# An antibody Fv against a Lentisphaerota helix-turn-helix protein

Target, a helix-turn-helix protein from Lentisphaerota: MPHPIRHQTVVLIGKLLHPLTESNLIPFPEYREIIAQLKHLAAQGTPVPNVVPKLVDMNEAAQMLGVSLANFKKLEPQLPFKRKMVGHAVRFRNTDIIHYILASDESSQTE

Starting heavy (HC) and light (LC) chains, each numbered sequentially: VH: DVQLQESGPSLVKPSQTLSLTCSVTGDSSTDSLISWIRKFPGNRLEYMGYVDVLDLTYYNPSLKSRISITRDTSKNQYYLDLNSVTTEDTATYYCANDDTFYWGQGTLVTVSA VL: DIVLTQSPATLSVTPGNSVSLSCRASQSVDKYLHWYQQKSHESPRLLIKYADILDSGIPSRFRGRGRGTRFRLSINSVETEDFGMYFCQQTENPNYTFGGGTKLEIK

Predicted starting complex, target first:
Amino acid sequence: MPHPIRHQTVVLIGKLLHPLTESNLIPFPEYREIIAQLKHLAAQGTPVPNVVPKLVDMNEAAQMLGVSLANFKKLEPQLPFKRKMVGHAVRFRNTDIIHYILASDESSQTE
Amino acid sequence: DVQLQESGPSLVKPSQTLSLTCSVTGDSSTDSLISWIRKFPGNRLEYMGYVDVLDLTYYNPSLKSRISITRDTSKNQYYLDLNSVTTEDTATYYCANDDTFYWGQGTLVTVSA
Amino acid sequence: DIVLTQSPATLSVTPGNSVSLSCRASQSVDKYLHWYQQKSHESPRLLIKYADILDSGIPSRFRGRGRGTRFRLSINSVETEDFGMYFCQQTENPNYTFGGGTKLEIK
Repeated sequence: MPHPIRHQTVVLIGKLLHPLTESNLIPFPEYREIIAQLKHLAAQGTPVPNVVPKLVDMNEAAQMLGVSLANFKKLEPQLPFKRKMVGHAVRFRNTDIIHYILASDESSQTE
Repeated sequence: DVQLQESGPSLVKPSQTLSLTCSVTGDSSTDSLISWIRKFPGNRLEYMGYVDVLDLTYYNPSLKSRISITRDTSKNQYYLDLNSVTTEDTATYYCANDDTFYWGQGTLVTVSA
Repeated sequence: DIVLTQSPATLSVTPGNSVSLSCRASQSVDKYLHWYQQKSHESPRLLIKYADILDSGIPSRFRGRGRGTRFRLSINSVETEDFGMYFCQQTENPNYTFGGGTKLEIK
């Protein structure tokens, strides 16, 4: 079960890691990226699953949503993510589909 | 398009506090790490410090306890206070965004009696 | 502090010729080295970030290379608008430091 990362925890991590940047054990830009990612997670409240980004075809996209291909075609204009063309082939980012699946009604602002 | 502009007095007397404001316009500036840098006569640049997106600060050890950098996210403004100035603090003062590496226009501050 | 040493201090060039500016760090800064141009009465303008990434809107005659302790900024076929000061900056350590600058001037 995921637990929210509190803003105050991100601040404490920043205070703990910053001295390591001053001693050159961690490059300062890497520290900044770590803090940016943690701040993002704290704002989102829900961790994103580890998946390998890839482009899937329309049939696989439908399977990921648990609908038939015919229903996916009807739903597509209403979905918050866009098709991607590779030549003449229609593709979708699997990560876009996963974000849609994970979004709650209250956090559907990320569309 | 993010813009930074420094403002404040151009003349400060020795032993007083130099206070400058960096105003940030554009968008999404509350997530910016803002640095203060000064350029001395003779083209030497000195990094002074920053305030980050967590309100954590870092100060150049050469400025020790003389410096304070703060921010007001509701106004999208960042503040530099430098205490007990001397004529050696005469410089052009800049604020800069550390994500974009873009600098403000700069403001010349002269410290003289 | 990480000391950045720029050379030469002044570089005289005829427009149309190419030049190369040096920045040497006292310890490794990996790729966290950035190049700025500053003309008289202007603020520094970012040219190259992370050693070799050209900033948006900067002409392709500017090129950066290097990693670790040795960095160079090249300008192919210098134009009259290129004259001014050039600074390197490291951001590997939170106490950012700058080089002393190279003045590029017309020969």

All structures and binding effects here are computed, and none has been tested experimentally.

## Round 1: LC E92Y

LC E92Y is a predicted gain for binding. This CDR-L3 position keeps its backbone hydrogen bond to target F28 and its packing on P27, and now also reaches N24. An aromatic ring probably covers this proline-bearing loop better than a carboxylate does. The swap enters the baseline, our best design so far.

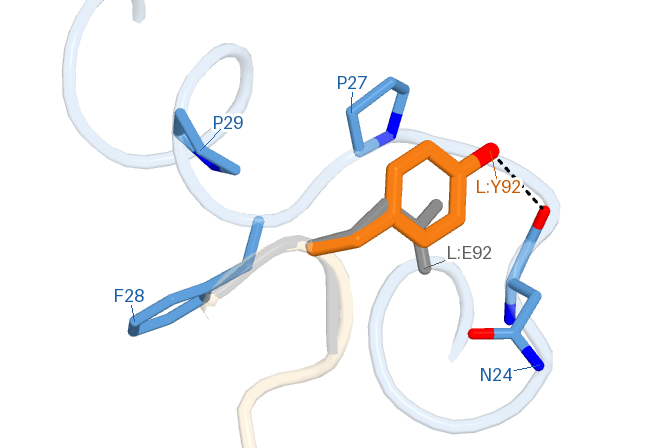
LC E92Y beside target N24, P27, F28 and P29, with the old side chain gray, the new one orange and the target blue. Here and below, any dashes link polar atoms that lie close in one sampled model; some don't hold up in repeat predictions, and the text doesn't count them.

## Round 2: HC L56K

Basically, HC L56K pushes predicted binding sharply downward. The CDR-H2 leucine lies against target G14 and K15, while the lysine variant cannot be placed reliably. A positive charge beside K15 is a plausible culprit, so the leucine stays.

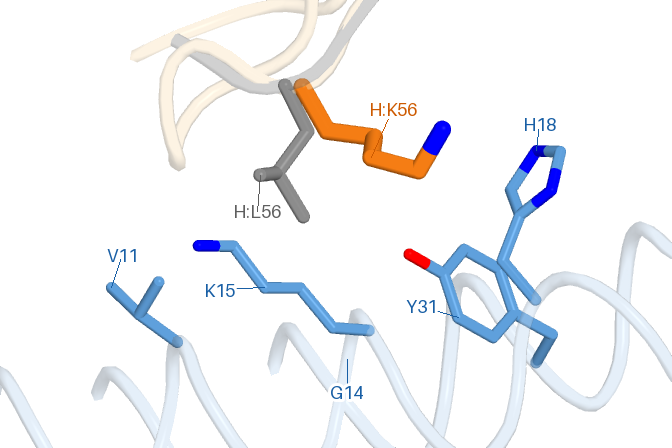
HC L56K with target V11, G14, K15, H18 and Y31.

## Round 3: HC Y50F

Swapping in HC Y50F should leave the Fv about as good a binder. The CDR-H2 ring still rests on target F28 but loses its hydrogen bond to H18, suggesting the hydroxyl is dispensable. The baseline keeps tyrosine.

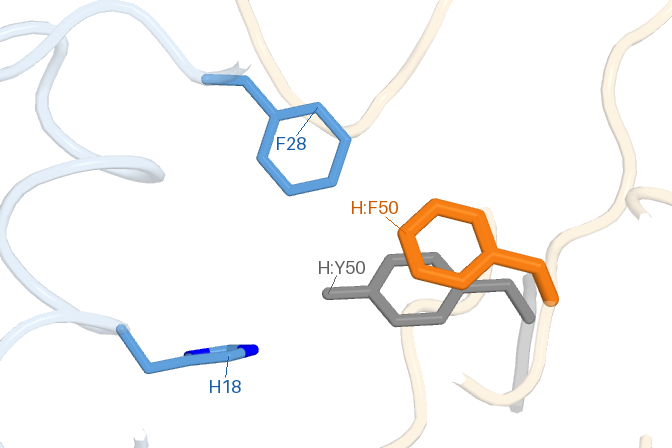
HC Y50F with target H18 and F28.

## Round 4: HC D99Q

When HC D99Q is introduced, modeled binding is essentially unchanged. The CDR-H3 aspartate forms a salt bridge with target R32, which glutamine only grazes. That ion pair apparently contributes little on balance. The swap is not kept.

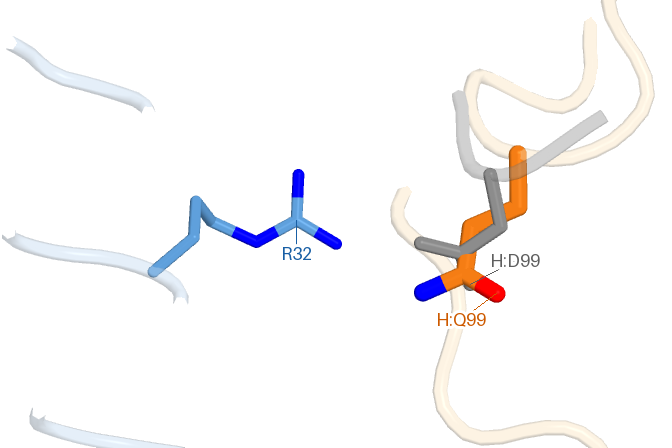
HC D99Q with target R32.

## Round 5: HC L33K and Y50F

HC L33K with HC Y50F amounts to a predicted setback. In CDR-H1, lysine still contacts target R32, as leucine does, but brings like charges together. HC F50 again forfeits the H18 hydrogen bond. Since that swap alone is neutral, suspicion falls on the lysine. Neither is kept.

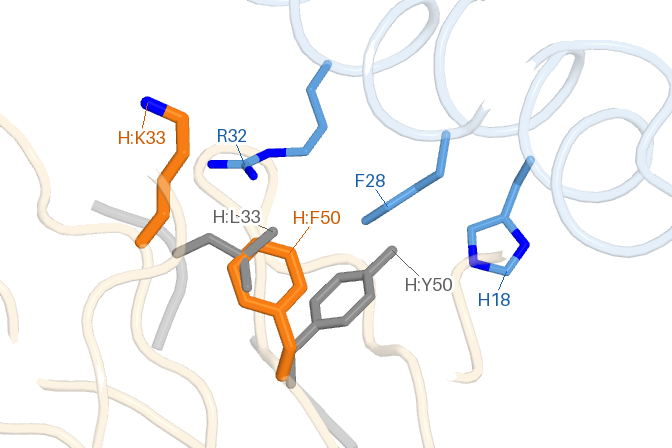
HC L33K and Y50F with target H18, F28 and R32.

## Round 6: HC Y58N

For the HC Y58N variant, computed binding strength holds roughly steady. This CDR-H2 position keeps target H18 and lets go of E22, while HC V53 gains a backbone hydrogen bond to target K39. The large ring seems optional, but the baseline retains it.

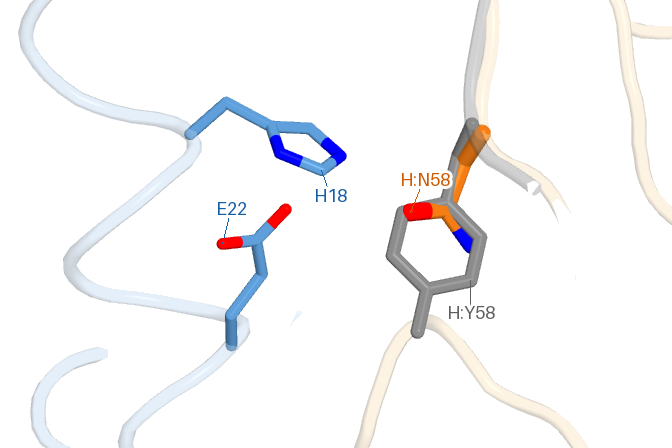
HC Y58N with target H18 and E22.

## Round 7: HC L33F

HC L33F is a predicted loss for binding. Phenylalanine extends the leucine's contact with target R32 to F28 and Y31, so the contacts alone don't explain the drop. Perhaps this spot tolerates neither extra bulk nor positive charge. Leucine stays.

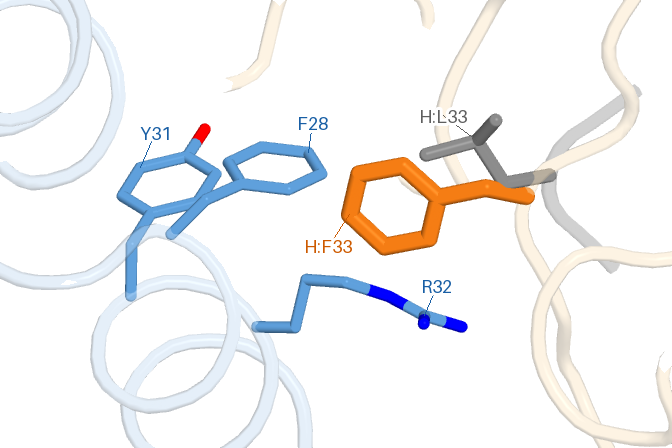
HC L33F with target F28, Y31 and R32.

## Round 8: HC Y50A and L54Y

Together, HC Y50A and HC L54Y push expected binding downward. Alanine gives up target H18 and F28, though HC Y58 picks up F28 and hydrogen-bonds to target Y31. At CDR-H2 position 54, tyrosine keeps target V11, I35 and K39 but trades V10 for H7. Either swap could be responsible, and both are dropped.

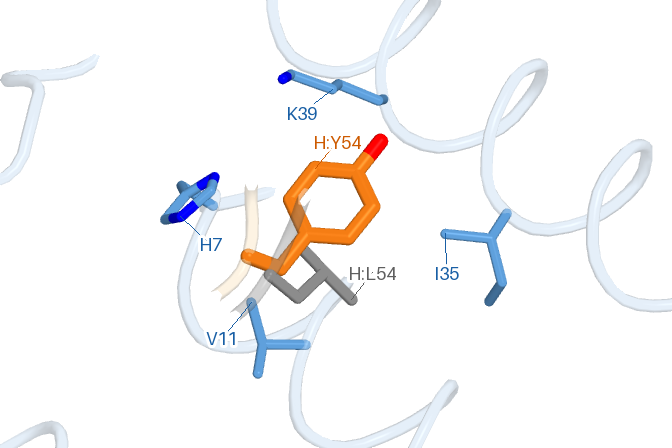
HC L54Y with target H7, V11, I35 and K39, the old binder overlaid on the new pose.

## Round 9: HC L54F

Swapping in HC L54F is predicted to make a weaker binder. The ring reaches target H7 and keeps V10, V11 and K39, but loses I35, while neighboring HC L56 comes off target G14. In this setting, the larger side chain may unsettle the loop's fit against the helices. The baseline stands.

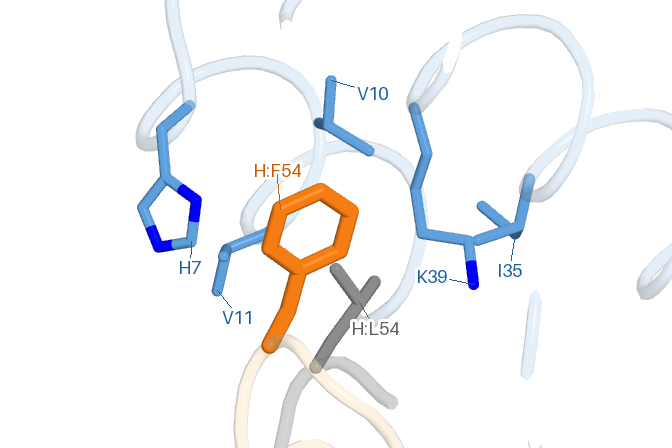
HC L54F with target H7, V10, V11, I35 and K39.

## Round 10: LC P94L

When LC P94L goes into the baseline, predicted binding improves. This CDR-L3 position releases target H18, holds T21, E22 and F28, and adds a backbone hydrogen bond to N24. Leucine has the backbone NH that proline lacks, which may explain the gain. Contacts shift nearby too, with HC L56 taking over target H18 from HC Y58. The swap is carried forward.

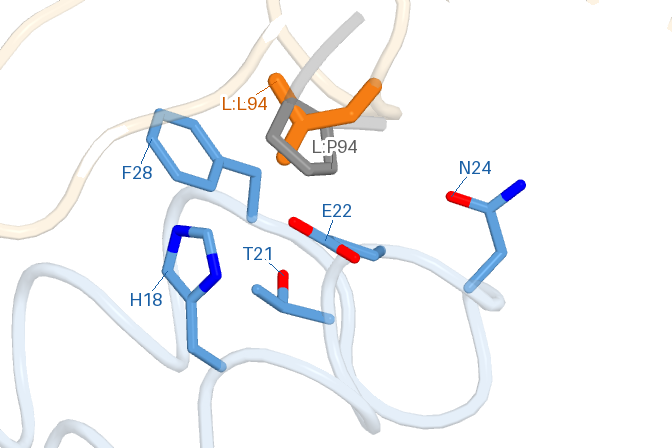
LC P94L with target H18, T21, E22, N24 and F28.

## Round 11: HC D52Y

In summary, HC D52Y is a neutral change in the models. The CDR-H2 aspartate hardly meets target Y31, whereas tyrosine lies against R32 and I35 and hydrogen-bonds to the R32 backbone. However, HC L54 loses target I35, and HC L56 exchanges K15 and H18 for V11 and I35. Gains and losses may cancel, and the swap is not kept.

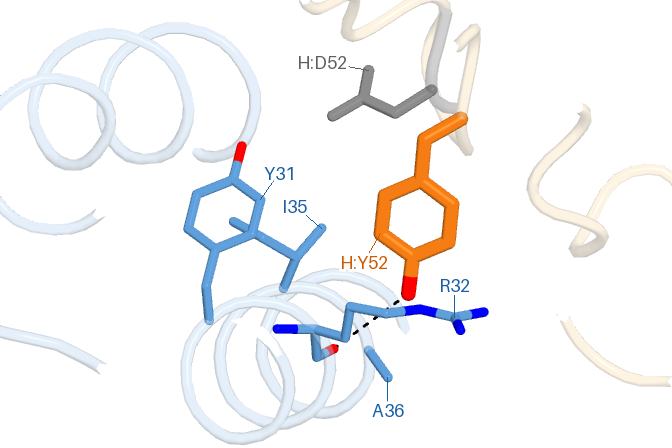
HC D52Y with target Y31, R32, I35 and A36.

## Round 12: LC Y92T and L94I

For the variant with LC Y92T and LC L94I, predicted binding strength shrinks drastically. The original pair covers target T21, E22 and P27 through P29, with backbone hydrogen bonds to N24 and F28. The variant has no trustworthy placement. Both newcomers are β-branched and might distort CDR-L3, but their effects can't be separated. Both are dropped.

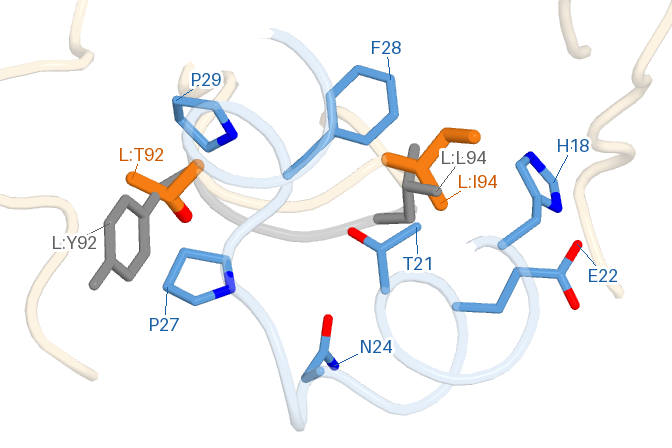
LC Y92T and L94I overlaid on the earlier pose, with target H18, T21, E22, N24, P27, F28 and P29.

## Round 13: HC L54F

HC L54F, now alongside LC L94, is predicted to be binding-neutral. This time the ring keeps target V10, V11 and I35, and adds K39 as HC V53 loses it. Retaining I35 may be why the earlier penalty disappears. The baseline is unchanged.

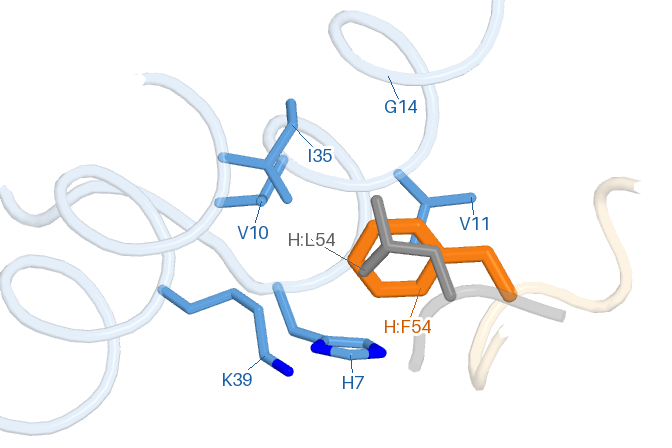
HC L54F with target H7, V10, V11, G14, I35 and K39.

## Round 14: HC L54F and L56I

Basically, HC L54F with HC L56I pushes modeled binding upward. Phenylalanine adds target H7 and K39 to V10, V11 and I35, while isoleucine keeps the leucine's G14, K15 and H18. Because HC L54F alone is neutral on this baseline, the isoleucine appears to matter, either by itself or by helping seat the ring. Both are carried forward.

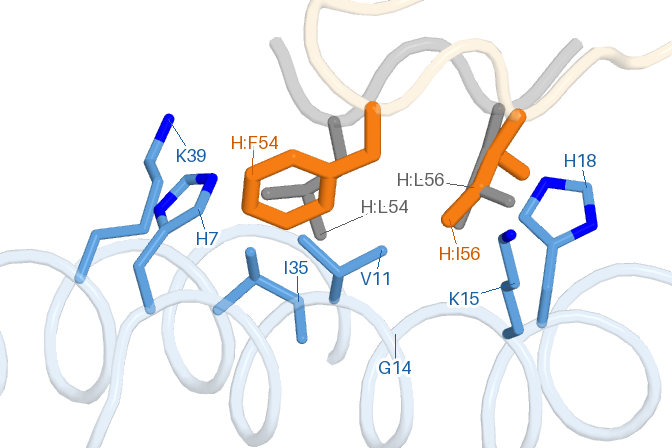
HC L54F and L56I with target H7, V11, G14, K15, H18, I35 and K39.

## Round 15: HC D52Y

Swapping HC D52Y into this baseline should leave a weaker binder, by prediction. Aspartate makes no lasting contact, while tyrosine touches target Y31 and R32. Meanwhile, LC Y92 loses target P29, LC L94 loses its N24 hydrogen bond, and HC Y58 leaves E22. The ring may shift the Fv at the expense of CDR-L3, so aspartate stays.

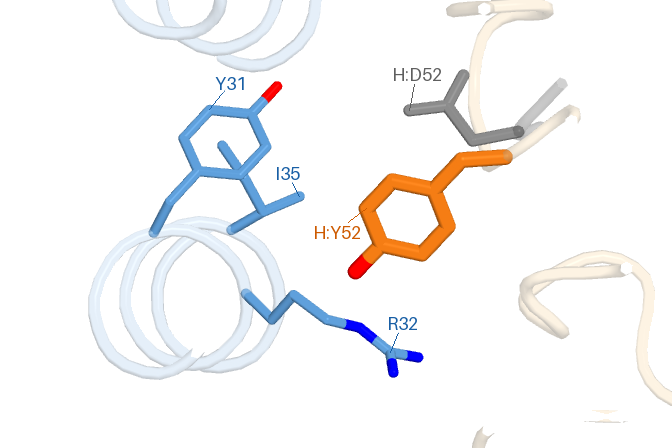
HC D52Y with target Y31, R32 and I35.

## What this target wants

The best design is that of round 14, carrying HC L54F, HC L56I, LC E92Y and LC P94L. It is predicted to bind far better than the start, with moderate confidence in the modeled interface.

Final sequences: VH: DVQLQESGPSLVKPSQTLSLTCSVTGDSSTDSLISWIRKFPGNRLEYMGYVDVFDITYYNPSLKSRISITRDTSKNQYYLDLNSVTTEDTATYYCANDDTFYWGQGTLVTVSA VL: DIVLTQSPATLSVTPGNSVSLSCRASQSVDKYLHWYQQKSHESPRLLIKYADILDSGIPSRFRGRGRGTRFRLSINSVETEDFGMYFCQQTYNLNYTFGGGTKLEIK

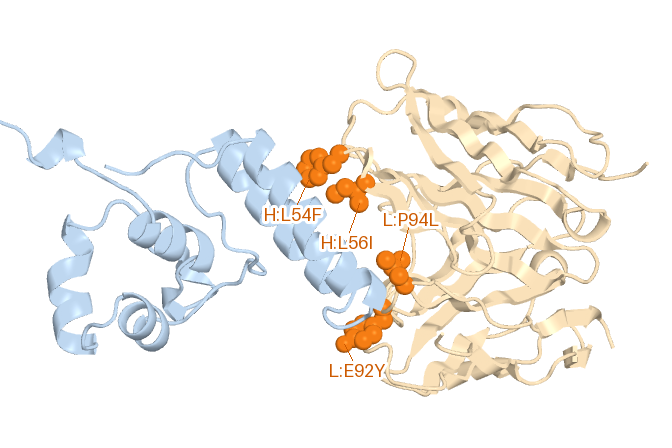
The final complex, with the target pale blue, the binder pale orange and changed side chains as orange spheres.

The predictions favor hydrophobic coverage of the target's helices by CDR-H2: HC F54 over V10, V11 and I35, paired with HC I56 against G14, K15 and H18. In CDR-L3, they favor an aromatic at LC 92 over target P27 and P29, and leucine at LC 94, with backbone hydrogen bonds to F28 and N24 respectively.

Target F28 is also enclosed by HC L33, HC Y50 and LC Y96. HC D98 and D99 pair with target R32, although the HC 99 charge, the HC 50 hydroxyl and the HC 58 ring each look dispensable when tested singly.

The models disfavor lysine facing target K15 or R32, extra bulk at HC 33, and threonine and isoleucine together at LC 92 and 94. Tyrosine at HC 52 is neutral at best, so additional contacts are worth judging by what they displace.